# Shaping a minibinder for an RNA 2',3'-cyclic phosphodiesterase

The target is an RNA 2',3'-cyclic phosphodiesterase from a Verrucomicrobiales bacterium. Its site spans strands, loops and a little helix, mixing positively charged and hydrophobic side chains.

Target sequence: MSGERIRCFVALDLPGAFRDEATRVQAALRERDLFHGRYTARTNIHLTLKFLGELTPGQVKQAAVVLRGIRFPVCEVRLGGAGMFAPRIIWLKLVGADFFQARVDSELAAWFEPEARFMGHLTIARIKSARDPVALASAVEGLEIAPLTGPANSCSLFRSVLNPEGPRYELLERFEFCHD

Starting 65-residue binder: QRTLTIYEYLVRDKKGKTYELYAYINQGGEIEIALTPEGADDDEDFVRFITISELKNYEIIRRLQ

In silico complex, binder last:
């Protein structure tokens, strides 16, 4: 199907403990009952390095060729504090991906605009309503996050598929980092 | 103090590309309308604010839950 479009993004693969901590934080937020919304499913918690948009199959193949060619050392990553992209998104900060993200932008620049601003984050919830959004923001700012660190050993190219229960991500290819 | 309610829709532009559209009244009492490409909801860099008059450039497909 030459007209088929495939919605794709590149993500940094995370140590499992980072998703476990994100789930713990989600439970802490749920206990506070400060908003109505949707919590990101554990399996969907990820760090987006670059959204590629809707691609033809040929464009997917080209992106994969470029990503295969990147030789990059294992990233040391760290969880930072919680925050919001107001009014809609609650996230946990992730530190350590900036140089690899910049390399991905550079290598894909012939086909994709570089990210204007990159800040590593893991989306943990989407807000639909809040009776007291100021109190919500204060509670998010006050969340205590375990100061986890660890290696990110690879990145992955995903297809995003719209699903009534939320997005479903299908792995297209994983790209291992170098252990130097 | 204004209660926040965010209304979300799946919309399509004239080229057939799909977006998530969301709208809310900000704390200053003004209506804000924003688009992200469908599936880019994790990335603030892809948020684009539009005017009410620009809504005519998009077909509403359905409301998102």
């Amino acid at each position: 199907m030459s007209g088929e479009r495939i919605r794709c993004f590149v993500a940094l693969d995370l140590p499992g403990a980072f998703r476990d901590e994100a789930t713990r934080v989600q439970a802490a937020l749920r206990e506070r009952d400060l908003f109505h919304g949707r919590y990101t499913a554990r399996t969907n918690i990820h760090l987006t390095l670059k959204f590629l948009g809707e691609l033809t199959p040929g464009q997917v193949k080209q992106a994969a060729v470029v990503l295969r060619g990147i030789r990059f050392p294992v990233c040391e990553v760290r969880l930072g504090g919680a925050g919001m992209f107001a009014p809609r998104i609650i996230w946990l900060k992730l530190v350590g991906a900036d140089f690899f993200q910049a390399r991905v932008d550079s290598e894909l620049a012939a086909w994709f605009e570089p990210e204007a601003r990159f800040m590593g984050h893991l989306t943990i919830a989407r807000i639909k309503s809040a009776r007291d959004p100021v109190a919500l923001a204060s509670a998010v700012e006050g969340l205590e996050i375990a100061p986890l660190t660890g290696p990110a050993n690879s990145c992955s190219l995903f297809r995003s598929v719209l699903n009534p229960e939320g997005p479903r991500y299908e792995l297209l290819e994983r790209f291992e980092f170098c252990h130097d | 103090q204004r209660t926040l309610t965010i209304y979300e829709y799946l919309v399509r532009d004239k080229k057939g590309k799909t977006y998530e559209l969301y709208a809310y009244i900000n704390q200053g009492g003004e209506i804000e309308i924003a688009l992200t490409p469908e599936g880019a909801d994790d990335d603030e860099d892809f948020v684009r604010f539009i005017t009410i008059s620009e809504l005519k450039n998009y077909e509403i497909i359905r409301r998102l839950q």

All structures and outcomes here are computed, and none is confirmed by experiment. Each variant is compared with the baseline, the best design so far. Substitutions are always in the binder, and target residues are labelled as such.

## Variant 1

Q: Would tyrosine in place of Arg2, alanine in place of Glu8 and aspartate in place of Glu38 beat the baseline?

A: Probably not; predicted binding falls far short, with no reliable placement. Losing strand residue Glu8's salt bridges to target Arg88, Arg126 and Lys128 may contribute.

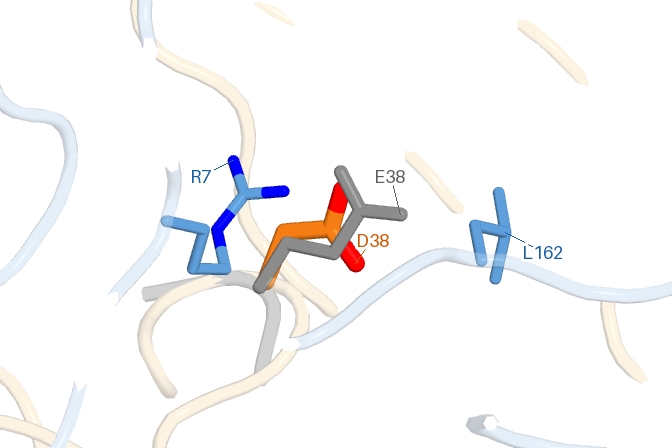
Aspartate (orange) in place of Glu38 (gray), overlaid on the baseline near target Arg7 and Leu162 (blue). Dashes in these pictures mark polar contacts in a single prediction; a bond that most other predictions lack is treated as absent in the text.

## Variant 2

Q: Do glutamate in place of Tyr22, tyrosine in place of Asp43 and leucine in place of Arg62 strengthen, weaken or preserve binding?

A: They preserve it, by this estimate. Tyr43 trades repulsion from target Glu115 for packing. Glu22 gains a salt bridge to target Arg88, but Glu8 and Glu20 lose theirs, perhaps cancelling the gains.

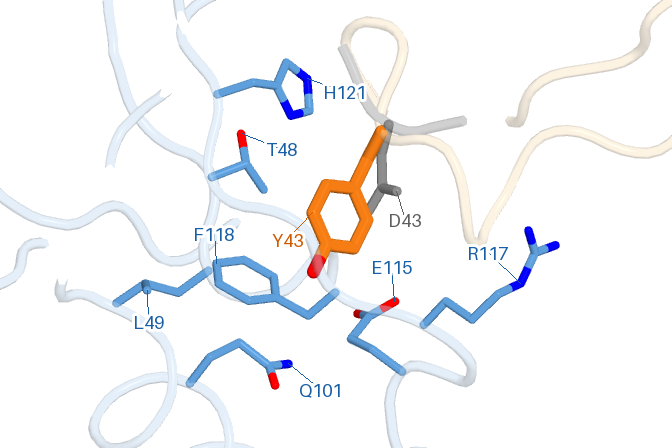
Tyrosine in place of Asp43, near target Glu115, Phe118 and His121.

## Variant 3

Q: Any binding benefit from tyrosine in place of both Thr3 and Ala40, and isoleucine in place of Glu44?

A: None; they are a large predicted liability, leaving the binder's position uncertain. Loop residue Ala40 rests against target Phe51, where tyrosine may fit poorly.

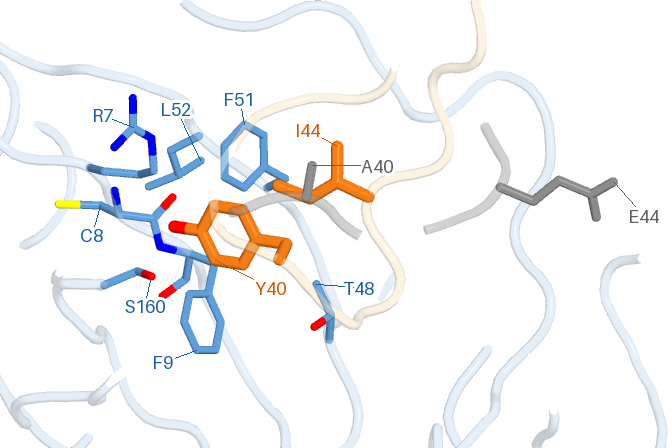
Ile44 and Tyr40, overlaid on the baseline near target Phe9 and Phe51.

## Variant 4

Q: Would skipping tyrosine in place of Ile6, leucine in place of Tyr24 and glutamine in place of Glu38 mean missing a better binder?

A: No; predicted binding declines sharply, and no convincing complex forms. Ile6, on the first strand, nestles against target Pro87, Arg88, Ile127 and Lys128, while Tyr24 also covers that proline. Reshaping both may spoil the fit.

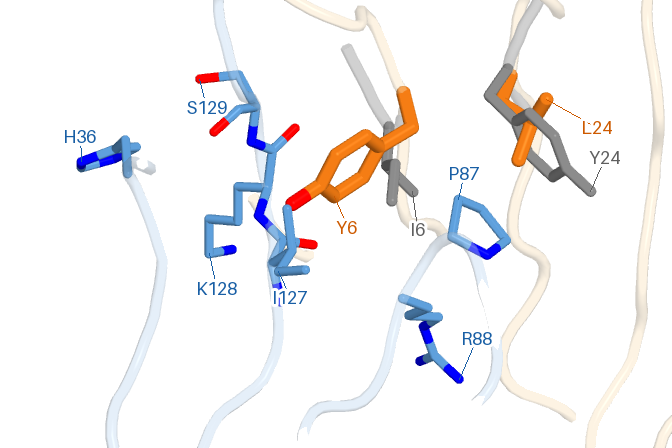
Tyr6 and Leu24, overlaid on the baseline near target Pro87 and Ile127.

## Variant 5

Q: Would lysine in place of Leu4, valine in place of Ile6 and tyrosine in place of Phe46 outbind the baseline?

A: Probably not; the prediction is far worse, without a dependable arrangement. Leu4 lies against target Pro87 and Pro133, a nonpolar patch presumably ill suited to lysine.

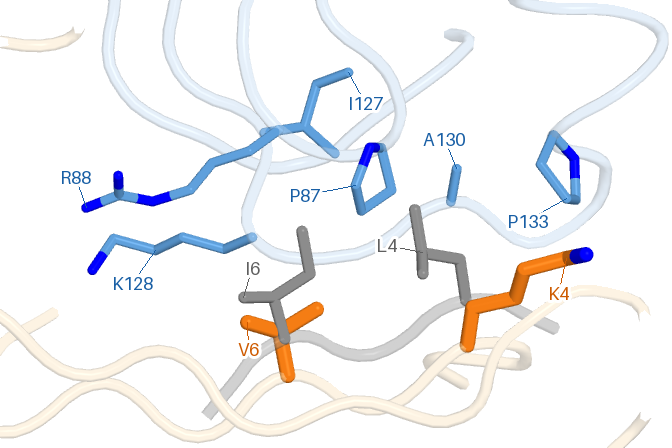
Val6 and Lys4, overlaid on the baseline near target Pro87 and Pro133.

## Variant 6

Q: How do valine in place of Ile6, isoleucine in place of Ala40 and tyrosine in place of Asp43 affect binding?

A: They weaken it greatly, by this estimate, and docking is uncertain. Variant 2 tolerates Tyr43, so suspicion falls on the shorter Val6 or bulkier Ile40.

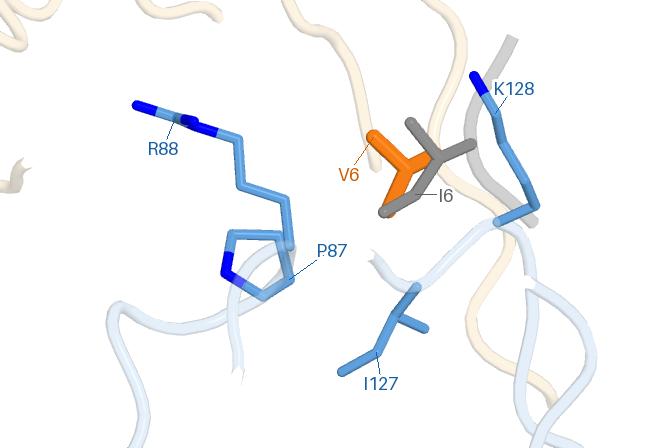
Valine in place of Ile6, near target Pro87, Arg88, Ile127 and Lys128.

## Variant 7

Q: Any benefit from leucine in place of Glu20, glutamate in place of Gln27 and aspartate in place of Glu38?

A: None; predicted binding drops steeply, with no trustworthy placement. Leucine cannot replace Glu20's salt bridges to target Arg88 and Arg126, and Asp38 may engage target Arg7 differently.

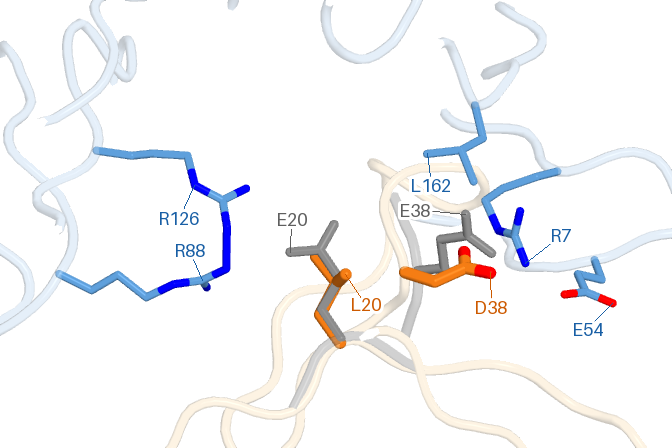
Asp38 and Leu20, overlaid on the baseline near target Arg7, Arg88 and Arg126.

## Variant 8

Q: Would omitting histidine in place of Leu4, alanine in place of Leu10 and arginine in place of Ala40 forfeit a better binder?

A: No; expected binding is much weaker and the complex unresolved. Polar groups replace nonpolar ones facing target Pro87, Pro133 and Phe51, a plausible cause.

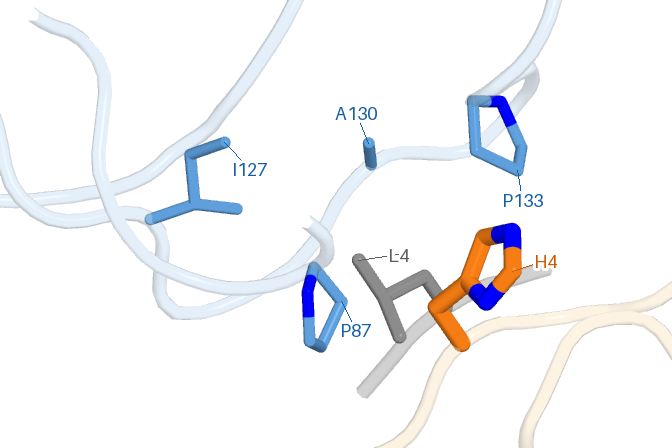
His4, overlaid on the baseline near target Pro87 and Pro133.

## Variant 9

Q: Would threonine in place of Leu35, proline in place of Glu44 and leucine in place of Phe46 beat the baseline?

A: Most likely yes, by a wide predicted margin; this becomes the baseline. Pro44 keeps contact with target Phe85, Leu46 keeps target Phe51 but leaves target Glu115, and position 35 still lacks a lasting contact. These contacts hardly explain the gain, though proline may stiffen the loop.

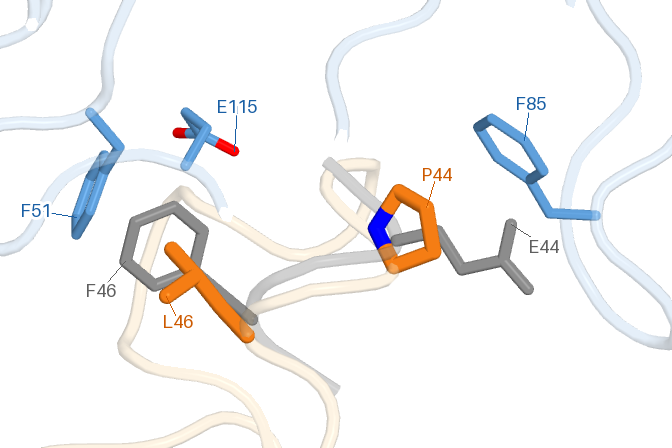
Pro44 and Leu46, near target Phe51, Phe85 and Glu115.

## Variant 10

Q: Do arginine in place of Ile6, methionine in place of Leu10 and tyrosine in place of Asp43 strengthen, weaken or preserve binding?

A: They weaken it greatly, by this estimate. Arg6 loses packing on target Pro87 and brings positive charge beside target Arg88, whose salt bridges to Glu8 and Glu20 vanish.

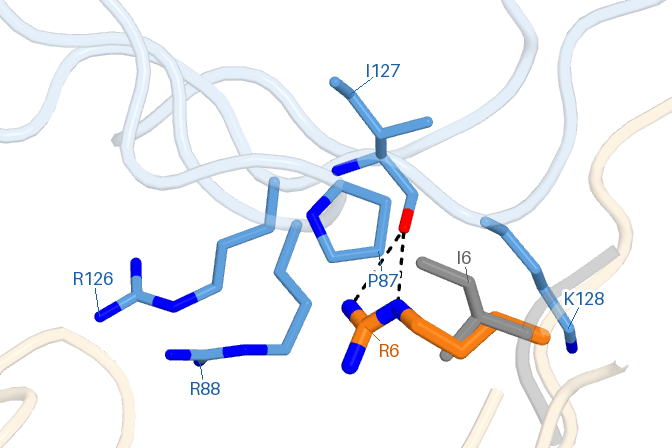
Arginine in place of Ile6, near target Pro87 and Arg88.

## Variant 11

Q: Any benefit from methionine in place of Gln1, asparagine in place of Leu4 and tryptophan in place of Glu8?

A: None; the predicted loss is large, with no credible docking. Leu4's hydrophobic cover of the target prolines and Glu8's charge pairing go together, so either could matter.

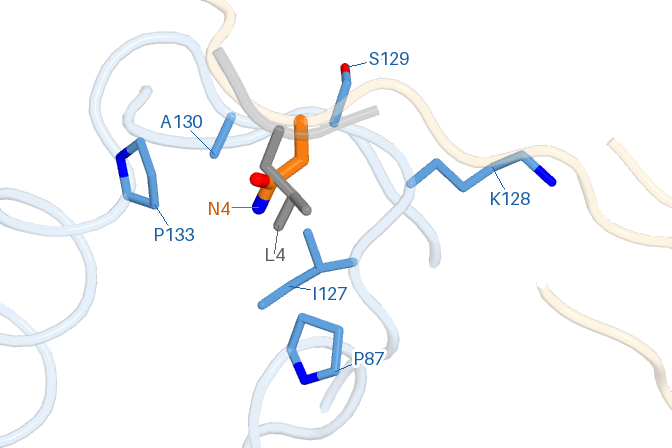
Asn4, overlaid on the baseline near target Pro87 and Pro133.

## Variant 12

Q: Would skipping asparagine in place of Glu38, serine in place of Asp43 and glycine in place of Asp45 mean missing a better binder?

A: Yes; predicted binding improves, making this the baseline. Glu38 sits near target Glu54 and both aspartates near target Glu115, so neutralizing them plausibly relieves repulsion. Asn38 gives up a salt bridge to target Arg7 but keeps its backbone hydrogen bond, while Ser43 meets target Phe85.

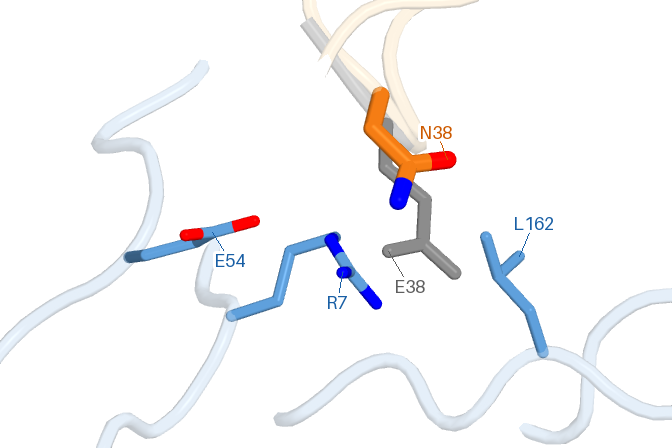
Asparagine in place of Glu38, near target Arg7, Glu54 and Leu162.

## Variant 13

Q: Would isoleucine in place of Gln1, alanine in place of Ile6 and glutamate in place of Asp41 outbind the baseline?

A: Probably not; predicted binding falls far short. Ala6 keeps its backbone hydrogen bond to target Lys128 but loses all packing. Glu41 trades target His121 for Arg126 and Tyr169, apparently without compensating.

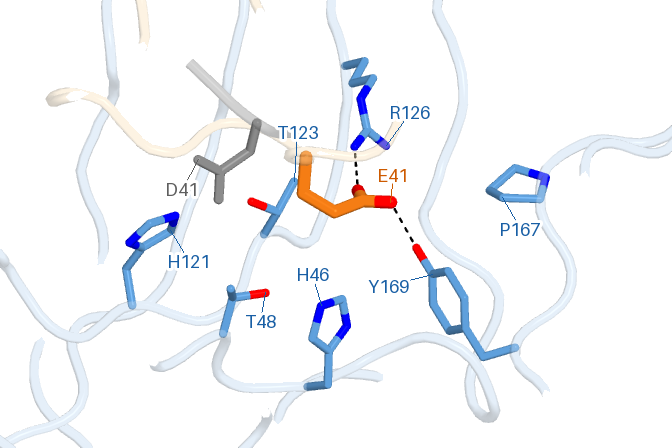
Glutamate in place of Asp41, near target His121, Arg126 and Tyr169.

## Variant 14

Q: How do tyrosine in place of Leu4, glutamine in place of Ile6 and isoleucine in place of Ala40 affect binding?

A: They weaken it greatly, by this estimate. Tyr4 and Ile40 touch more of the target, but Gln6 exchanges packing on target Pro87 and Ile127 for hydrogen bonds, perhaps a poor trade on nonpolar surface.

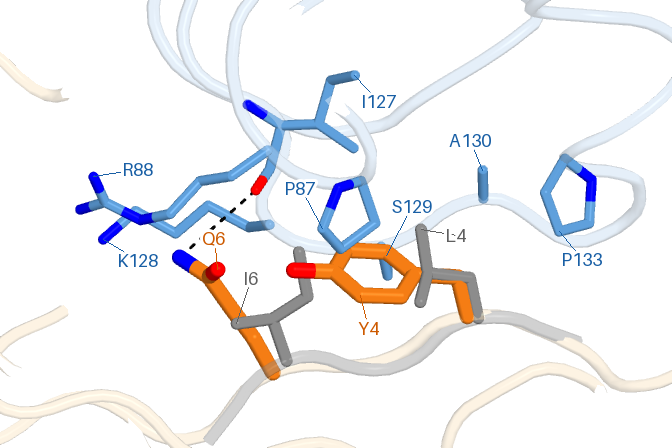
Tyr4 and Gln6, near target Pro87, Arg88, Ile127 and Pro133.

## Variant 15

Q: Any benefit from aspartate in place of Tyr22, serine in place of Asp41 and tryptophan in place of Gly45?

A: None; they are a large predicted liability. Asp22 pairs with target Arg88, and Trp45 reaches target Glu115, Phe118 and His121. However, Ile6 loses packing on target Ile127 and Lys128, suggesting a disturbed fit.

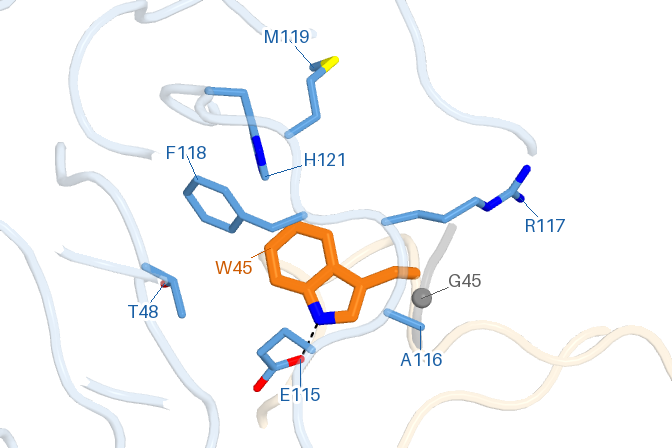
Tryptophan in place of Gly45, near target Glu115, Phe118 and His121.

## Variant 16

Q: Would omitting glycine in place of Gln1, alanine in place of Tyr22 and proline in place of Asp42 forfeit a better binder?

A: No; predicted binding is about the same, so the baseline stays. Pro42 still lies against target Arg88 and Ile89. Asp42's salt bridge and Tyr22's contact with target Pro87 appear dispensable here.

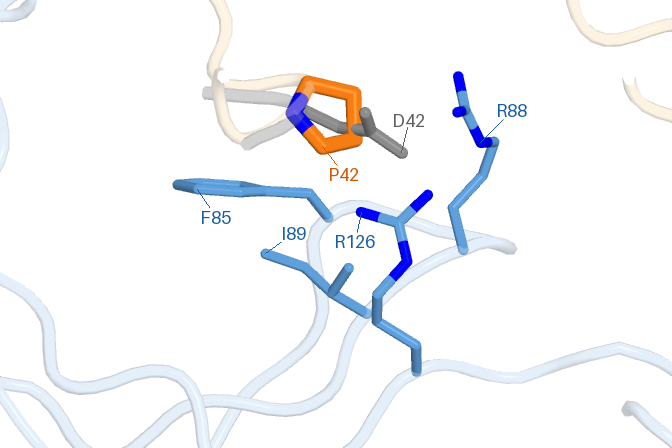
Proline in place of Asp42, near target Arg88 and Ile89.

## Variant 17

Q: Would tryptophan in place of Ala40, glutamate in place of Asp41 and leucine in place of Gln65 beat the baseline?

A: Probably not; predicted binding falls short. Trp40 adds contacts with target Arg7, Phe9 and Ser160, but Glu41 lacks Asp41's hydrogen bond to target His121, which may offset them.

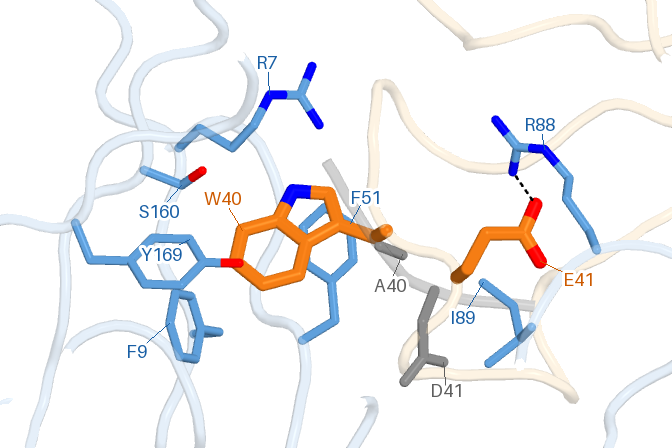
Trp40 and Glu41, near target Phe9, Phe51 and Arg88.

## Variant 18

Q: Do tyrosine in place of Glu8 and glutamine in place of both Pro37 and Gly45 strengthen, weaken or preserve binding?

A: They weaken it greatly, by this estimate, and the binder shifts. Tyr8 touches target Arg88 and Lys128 without Glu8's salt bridges, suggesting that packing cannot replace charge here.

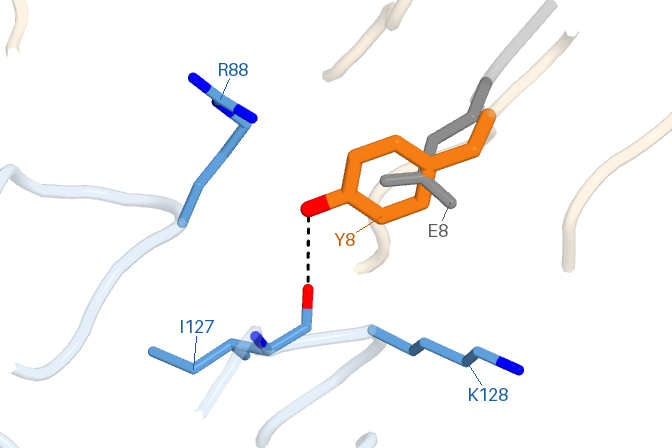
Tyrosine in place of Glu8, near target Arg88, Ile127 and Lys128.

## What the predictions favor

The best design is variant 12, which carries Thr35, Pro44 and Leu46 from variant 9 and adds Asn38, Ser43 and Gly45. It forms a confidently modelled interface and is predicted to bind far better than the start.

Final sequence: QRTLTIYEYLVRDKKGKTYELYAYINQGGEIEIATTPNGADDSPGLVRFITISELKNYEIIRRLQ

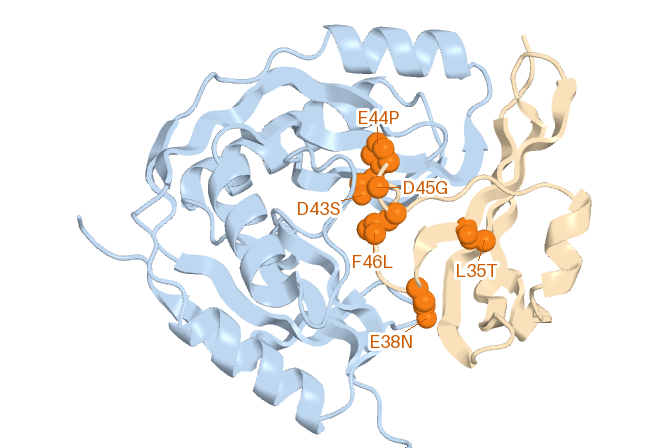
The final complex, with the target pale blue, the binder pale orange and substituted side chains as orange spheres.

Substitutions come in groups, so individual roles remain inferences. The predictions favor hydrophobic Leu4 and Ile6 around target Pro87, with backbone hydrogen bonds to target Ala130 and Lys128, respectively. They favor acidic Glu8 and Glu20 facing target Arg88, Arg126 and Lys128. In the loop, they favor neutral residues near target Glu54 and Glu115, small Ala40 and hydrophobic Leu46 against target Phe51, Asp41 beside target His121, and Pro44 against target Phe85.

They argue against polar or resized side chains at binder positions 4 and 6, removing the charge at 8 or 20, and adding bulk at 40 or 45, even when it brings new contacts.